Tuning a minibinder against hydroxyacylglutathione hydrolase GloC

The surface that this binder covered on GloC, a hydroxyacylglutathione hydrolase from Bacteroidales, was made of loops and helices bearing phenylalanines, leucines, histidines and several charged residues. All structures and outcomes described here were computed rather than measured.

Target sequence: MTNNLTLKTFTVNFIEENCYVLSDATREAVIVDCGAFFPEEQAAIRQYVEEQQLDVRHLLCTHGHFDHVFGVQFIHDTYGILPEMCVDEVDTYRHSGEQMRQFLHRDLPLSLPEPGTTFTEGDVITFGTHTLRIIATPGHTPGGVCFYCPEAGILLSGDSLFRREIGRCDLPGGSEPTLVKALKDKIVNALPADTTVYSGHGPATTVGEERQENYYLQ

Starting 91-residue binder: GVEARITVKQDSDDPEFQRLVQLLVRFLAFLIQDVNEEDLREILGQIAERIGISIEPSFPGEEEVELLVEVPYSVYMRLRAFIDDVLGRVR

The two are predicted to dock like this:
């Protein structure tokens, strides 16, 4: 039943951020955390969408840090959609250009459209025959979320949960106690153990592995 | 936009060193998008001094940048520290 979902990963930009394209047999698709900065990365995404004849319905952000939004303007310009994010993440998104400048000590351009639809915990996004449930996991950023697809048994965790790690919590708006509590209560002790976790950086893992082996969640 | 070519001279086949050099190259490629020549020379000089490497830019045409980057294995620990700092600021 869950086997008709396709998840394609594009690892992009100089921070090795994972951009995900999800689609199913209907060819409806969502793009999650488009950090495609370089022209060849953007071209690869466009080529994939064209070759698979995908109908891109949503551009979703787990959070608004600059490495997850480098390609948002490209997606908007190409497909005419605006980025969707948690209402509590709008300020982080709007200041991602300032964060990038402070990070790099350079005044490099980052062009961002205004946010589209915002969402909150418990909201549901649909594409094709699949749903993405919004799970708020604040602590890396104030409005960070995970997207859970129960039909396919997958979680897109952004920078909240990594294989054997959690997102850093020492940046403005961060809180490790908040993040650890959210991950324990809403992810590792709440979701099925065989749920596959696709994070914003690094390799995939499962809920069961992280429940047992993630040092920060003991 | 800017046409960029980065040539790397390095002296080790160590897999971790190779990975760090590749990450450095991607970071340098990011920096040379939309920047003027004087600003680029300044920031590349700062990076080169911080790691202890040679980065020699040339500007053969109006929208062309070439970098010759020499990364001896002797700078491994400084290169690792630099890359960890760059990658760790956001994750």
């Amino acid at each position: 039943m869950t086997n008709n979902l396709t998840l394609k990963t594009f690892t992009v930009n100089f921070i090795e951020e994972n951009c995900y394209v999800l689609s199913d047999a209907t060819r409806e698709a969502v793009i999650v955390d488009c950090g495609a900065f370089f022209p060849e990365e953007q071209a690869a995404i466009r080529q994939y969408v064209e070759e698979q004849q995908l109908d891109v319905r949503h551009l979703l952000c787990t959070h608004g840090h600059f490495d997850h939004v480098f390609g948002v303007q490209f997606i908007h310009d190409t497909y005419g959609i605006l980025p969707e994010m948690c209402v509590d993440e709008v300020d982080t998104y709007r200041h991602s250009g300032e964060q990038m400048r402070q990070f790099l000590h350079r005044d490099l351009p980052l062009s961002l459209p205004e946010p589209g639809t915002t969402f909150t915990e418990g909201d549901v996004i649909t594409f094709g025959t699949h749903t993405l449930r919004i799970i708020a996991t604040p602590g890396h950023t104030p409005g960070g979320v995970c997207f859970y697809c129960p039909e396919a048994g997958i979680l897109l965790s952004g920078d909240s949960l990594f294989r054997r790690e959690i997102g850093r919590c020492d940046l403005p708006g961060g809180s490790e106690p908040t993040l650890v509590k959210a991950l324990k209560d809403k992810i590792v002790n709440a979701l099925p153990a065989d749920t596959t976790v696709y994070s914003g950086h690094g390799p995939a893992t499962t809920v069961g592995e992280e429940r047992q082996e993630n040092y920060y969640l003991q | 936009g800017v046409e960029a070519r980065i040539t790397v001279k390095q002296d080790s086949d160590d897999p971790e060193f190779q990975r760090l050099v590749q990450l450095l190259v991607r970071f340098l490629a990011f920096l040379i998008q939309d920047v003027n020549e004087e600003d680029l020379r300044e920031i590349l000089g700062q990076i080169a001094e911080r790691i202890g490497i040679s980065i020699e830019p040339s500007f053969p045409g109006e929208e062309e940048v070439e970098l010759l980057v020499e990364v001896p294995y002797s700078v491994y620990m400084r290169l690792r520290a630099f890359i960890d700092d760059v990658l760790g600021r956001v994750r």

The first variant, Val86Ile/Leu87Phe, altered the binder's third helix where it touched target Phe14 and Ile15. It showed essentially unchanged predicted binding, so the starting design stayed. Both larger side chains kept their partners, and Phe87 also reached target Glu16, but binder Arg91 lost two hydrogen bonds.

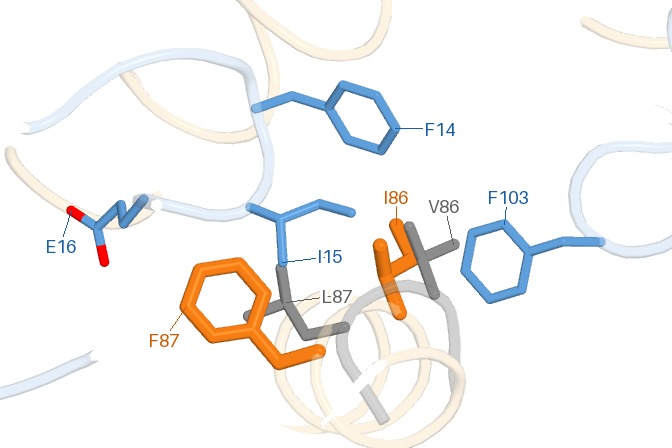
Val86Ile/Leu87Phe near target Phe14, Ile15 and Glu16, with old side chains gray, new ones orange and target residues blue. In every panel, a dashed line is a polar contact in that particular model; only those that persist from model to model count as bonds in the text.

Phe30Glu replaced a first-helix ring nestled among target Phe14, Phe37, Phe38, Phe70, Leu104 and Leu108. The variant was predicted to lose much of its affinity and could not be placed reliably. Burying a carboxylate in such an oily pocket was probably too costly.

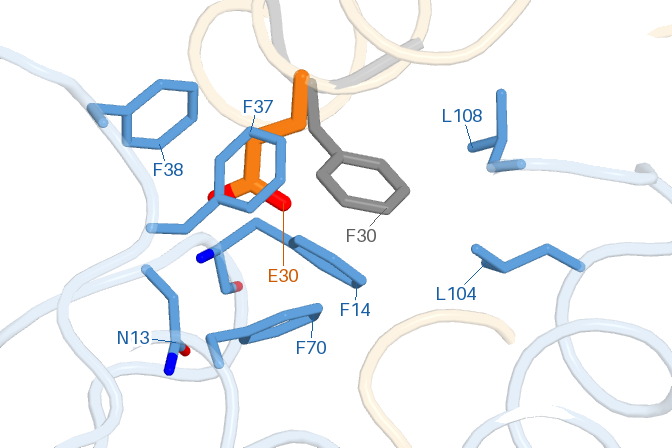
Phe30Glu, laid onto the earlier pose, among target Phe14, Phe37, Phe38 and Phe70.

Gly88Ala added a methyl group to a third-helix residue whose backbone hydrogen-bonded to target Arg168. Predicted affinity rose, and the mutation was kept. The bond remained, while binder Phe27 and Phe82 gained contact with target Phe103. Alanine favors helices more than glycine does and may have steadied this segment.

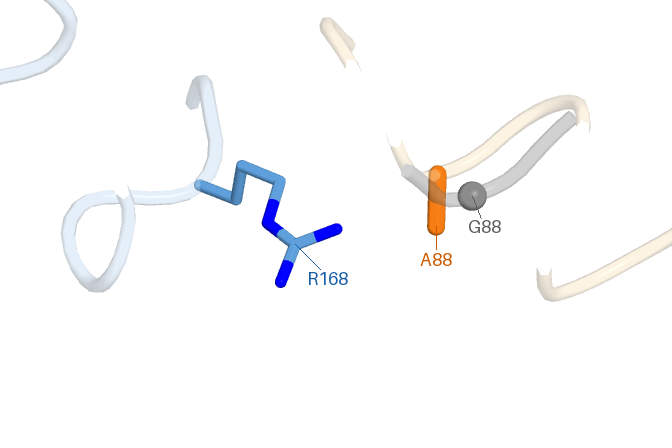
Gly88Ala beside target Arg168.

Phe30Asp/Leu31Arg changed the pocket-filling ring and its neighbor, which rested on target Leu104. Against the best design so far, it lost heavily on computed affinity. No dependable binding pose emerged, plausibly because two charges now faced a nonpolar surface.

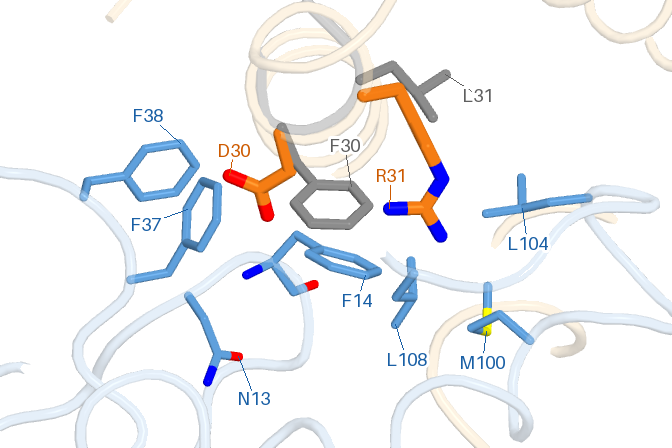
Phe30Asp/Leu31Arg, laid onto the earlier pose, near target Phe14, Phe37 and Leu104.

Phe27Trp/Asp34Ile changed first-helix residues that touched target Phe14 and Phe103, and Pro109, respectively. This binder was expected to stick about as well as the best design so far and was set aside. Trp27 added target Met100, and Ile34 added Leu104 and Leu108, but contacts lost near the binder's tail may have offset them.

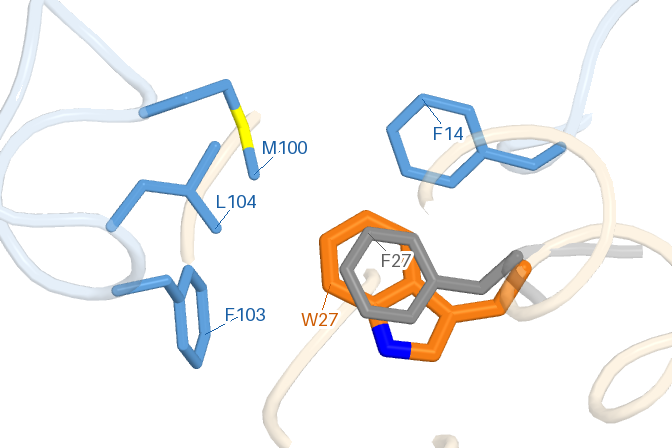
Phe27Trp with target Phe14, Met100 and Phe103.

Arg26Ser/Val35Gln replaced a first-helix arginine, which bonded to target Asn13 and Glu41 and lay against Phe14 and Phe38, and a loop valine touching target Arg106. The variant showed reduced predicted binding. Gln35 hydrogen-bonded to Arg106, but Ser26 retained only Phe14, a loss that may have outweighed the new bond.

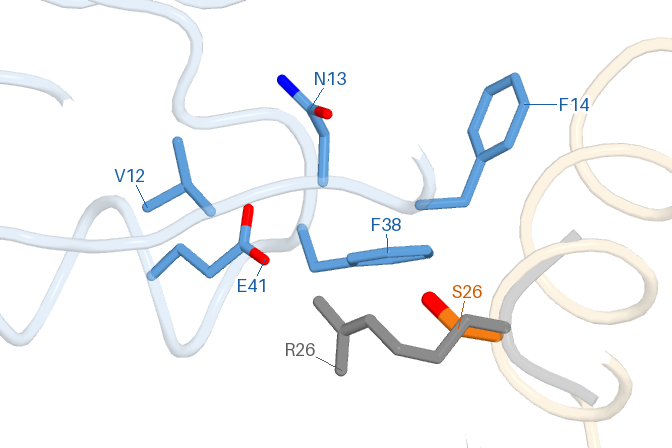
Arg26Ser with target Asn13, Phe14, Phe38 and Glu41.

Asp34Gln/Arg91Tyr altered the contact with target Pro109 and the binder's last residue, which bonded to target Ile15, Glu16, Arg168 and His201. Modelled affinity stayed about level, and neither mutation was kept. Gln34 added target Phe37 and Leu108. Tyr91 preserved the backbone bond to Arg168 and lay against Ile15, Phe162 and His201, apparently trading polar bonds for packing.

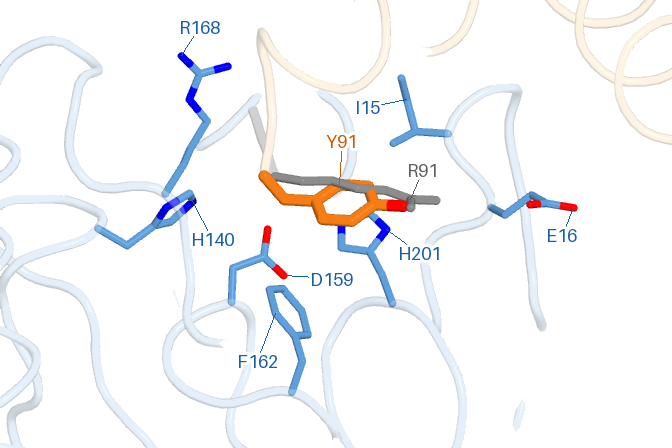
Arg91Tyr with target Ile15, Phe162, Arg168 and His201.

Val35Leu lengthened the loop residue beside target Arg106. Predicted affinity held, so valine stayed. Leucine reached no new partner, and a new backbone bond from binder Asp34 to Arg106 brought no clear benefit.

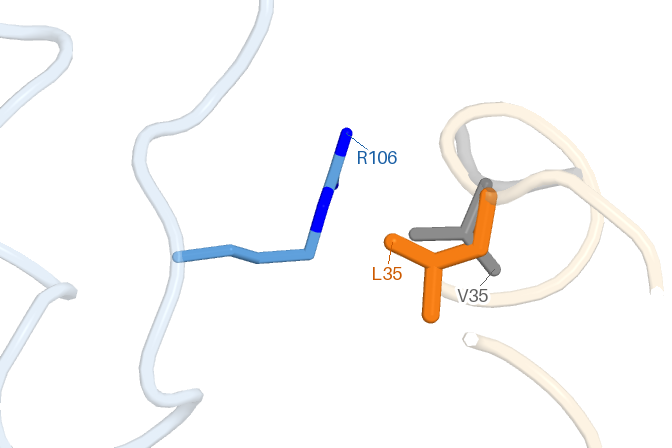
Val35Leu beside target Arg106.

Gln46Tyr/Val90Met changed a second-helix residue grazing target His105 and a third-helix valine seated against target His65, Phe66 and Asp67. The variant lost to the best design so far on predicted affinity. Tyr46 found no lasting partner, while Met90 shifted toward target Phe14, Ile15 and Met100 and gave up backbone bonds to His65 and His140. Methionine may have been too long for the valine's seat.

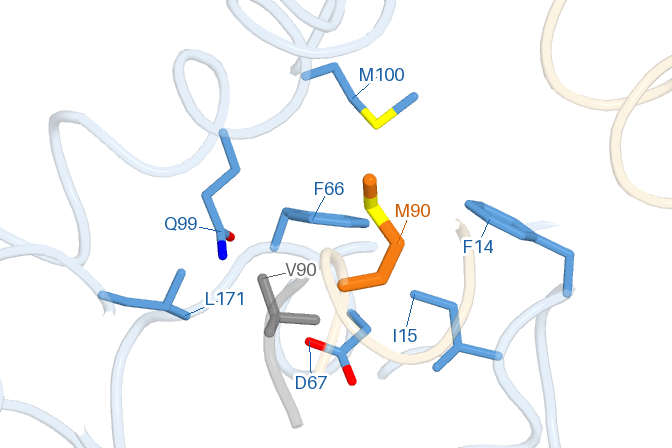
Val90Met with target Phe14, Ile15, Phe66 and Met100.

Val35Phe/Leu87His put rings at positions touching target Arg106 and Ile15. This binder was predicted to stick better than the best design so far, and both mutations were carried forward. Phe35 added target Leu104, and His87 hydrogen-bonded to the backbone of target Phe14. Either could have supplied the gain.

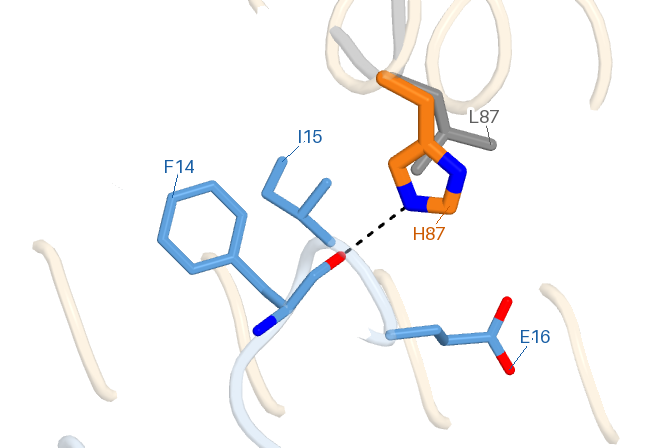
Leu87His with target Phe14, Ile15 and Glu16.

Phe30Glu/Arg91Tyr changed the ring in the target's aromatic pocket and the terminal residue bonded to target Ile15, Arg168 and His201. It showed sharply reduced predicted binding, with no trustworthy pose. Glu30 was the likely cause, having done the same alone.

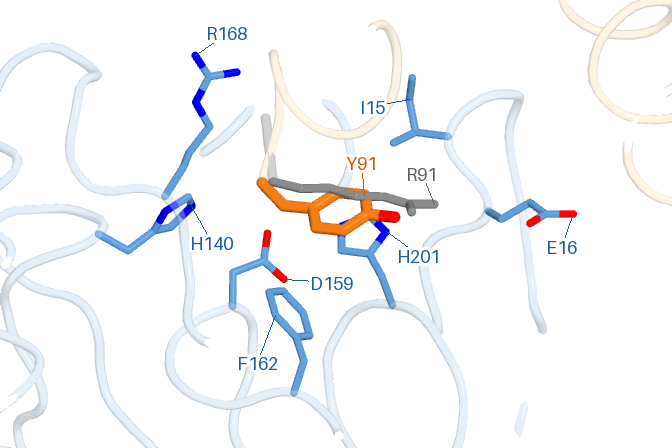
Arg91Tyr with target Ile15, Glu16, Arg168 and His201.

Leu23Lys/Asp85Glu changed a first-helix leucine against target Phe14 and Glu16 and a third-helix aspartate against target Phe103. The variant was expected to keep roughly the same affinity and was not adopted. Glu85 still touched Phe103. Lys23 formed a salt bridge with Glu16 as binder Arg19 lost its own, suggesting a simple exchange of partners.

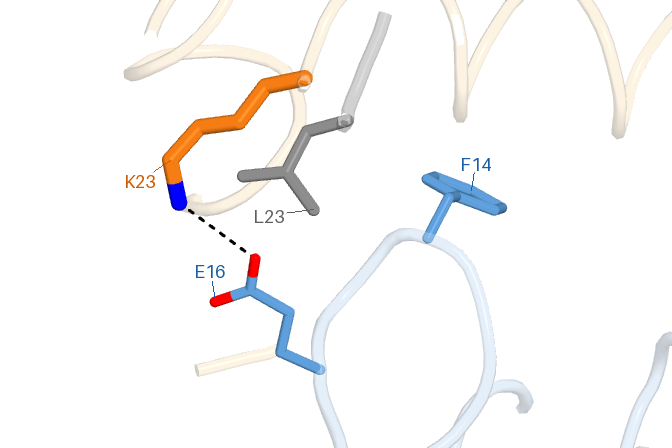
Leu23Lys with target Phe14 and Glu16.

Asp34Val replaced the first-helix acid resting on target Pro109. Computed affinity rose, and valine was retained. It added target Phe37, while binder Phe35 spread onto target Leu108 and Pro109. A compact nonpolar group probably suited this patch, although isoleucine had brought no net gain when paired with Trp27.

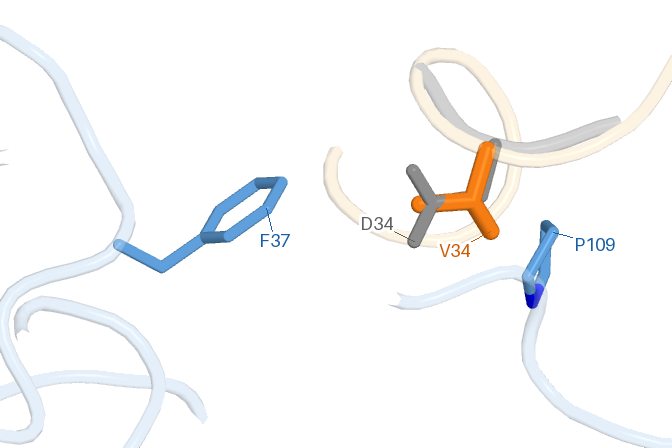
Asp34Val with target Phe37 and Pro109.

Phe27Trp/Asp39Lys changed the ring against target Phe14, Met100 and Phe103 and a second-helix acid salt-bridged to target Arg106. Against the best design so far, it lost badly on predicted affinity. Trp27 added target Leu104, but Lys39 scarcely reached Arg106. Since Trp27 had been tolerated in another pairing, placing a positive charge beside the arginine was the likelier cause.

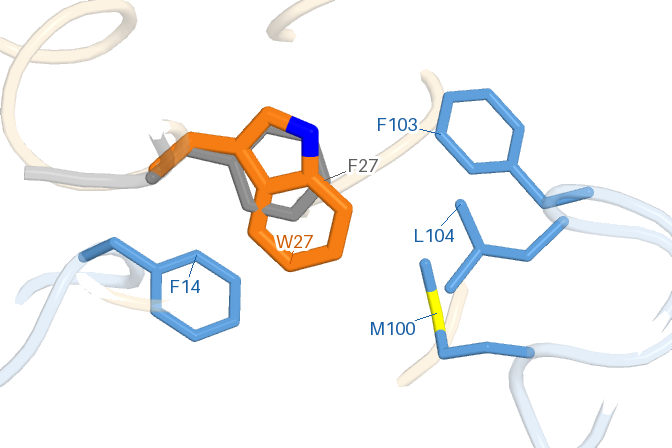
Phe27Trp with target Phe14, Met100, Phe103 and Leu104.

Phe35Leu/Ala88Ser changed the loop ring spanning target Leu104, Arg106, Leu108 and Pro109, and the alanine bonded to target Arg168. This binder was modelled to stick about as well as the best design so far, which stayed. Ser88 kept the backbone bond, while Leu35 touched only Arg106. The contacts did not explain why thinner packing cost so little.

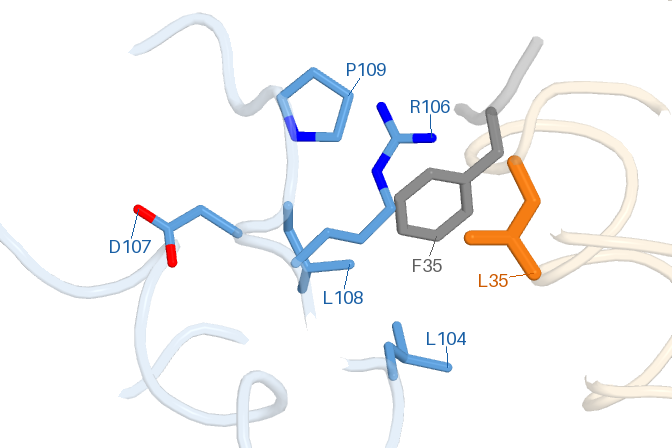
Phe35Leu with target Leu104, Arg106, Leu108 and Pro109.

Phe35Leu/Glu63Gly paired the same mutation with one at a loop position lacking any regular target contact. Predicted binding was about unchanged, and neither was kept. Gly63 found no partner and Leu35 again touched only target Arg106, suggesting that the ring was dispensable.

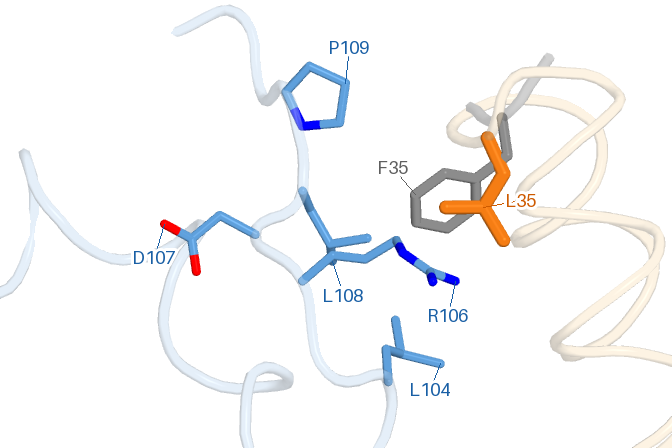
Phe35Leu near target Leu104 and Arg106 through Pro109.

Arg19His/Arg26Thr replaced two first-helix arginines, the former salt-bridged to target Glu16 and the latter to Glu40 and Glu41. The variant was predicted to gain affinity, and both mutations were kept. His19 hydrogen-bonded to Glu16, and Thr26 preserved the arginine's packing against target Phe14 and Phe38, where serine had held only Phe14. Why giving up salt bridges accompanied a gain was not evident from the contacts.

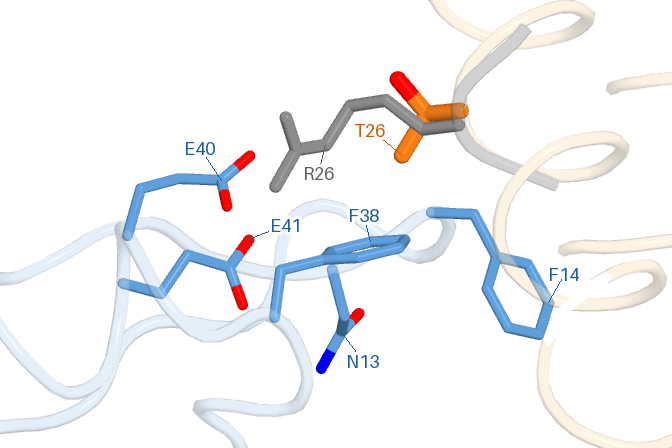
Arg26Thr with target Phe14, Phe38, Glu40 and Glu41.

Thr26Arg/His87Phe changed that threonine and the histidine bonded to the backbone of target Phe14. Predicted affinity fell steeply. Arg26 bridged to target Glu41 but missed Phe38, Phe87 could not make the backbone bond, and binder His19 lost its bond to target Glu16. These losses may have compounded, as both new residues had been tolerated in earlier designs.

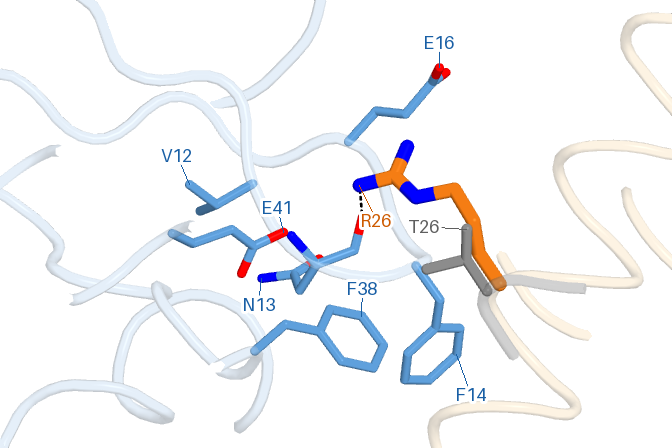
Thr26Arg with target Asn13, Phe14, Phe38 and Glu41.

The best design overall carried Arg19His/Arg26Thr/Asp34Val/Val35Phe/Leu87His/Gly88Ala. It was predicted to bind far better than the start, with a confidently modelled interface.

Final sequence: GVEARITVKQDSDDPEFQHLVQLLVTFLAFLIQVFNEEDLREILGQIAERIGISIEPSFPGEEEVELLVEVPYSVYMRLRAFIDDVHARVR

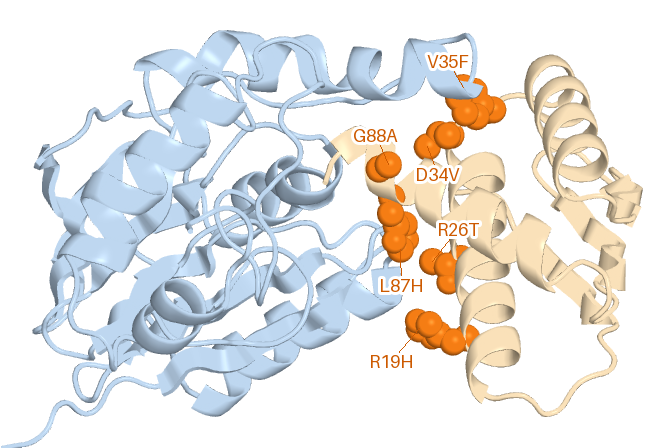
The final complex, with the target pale blue, the binder pale orange and side chains that differ from the start as orange spheres.

The predictions favored a nonpolar first-helix face, with binder Phe30 in the target's aromatic pocket, Phe27 against target Phe14, Met100 and Phe103, and Val34 against target Phe37 and Pro109. Around target Arg106, they favored an acid at binder position 39 and accepted phenylalanine or leucine at 35. Near the binder's tail they preferred alanine to glycine at 88 and, judging from paired mutations, a hydrogen-bonding histidine at 87 and a compact valine at 90. Binder His19 and Thr26 were favored together.

The clearest thing to avoid was an acid at binder position 30. Lysine at 39, methionine at 90, serine at 26 and the Arg26/Phe87 combination also appeared in variants with weaker predicted binding, though none of these mutations was tested alone. Extra contacts by themselves were no guarantee of higher predicted affinity.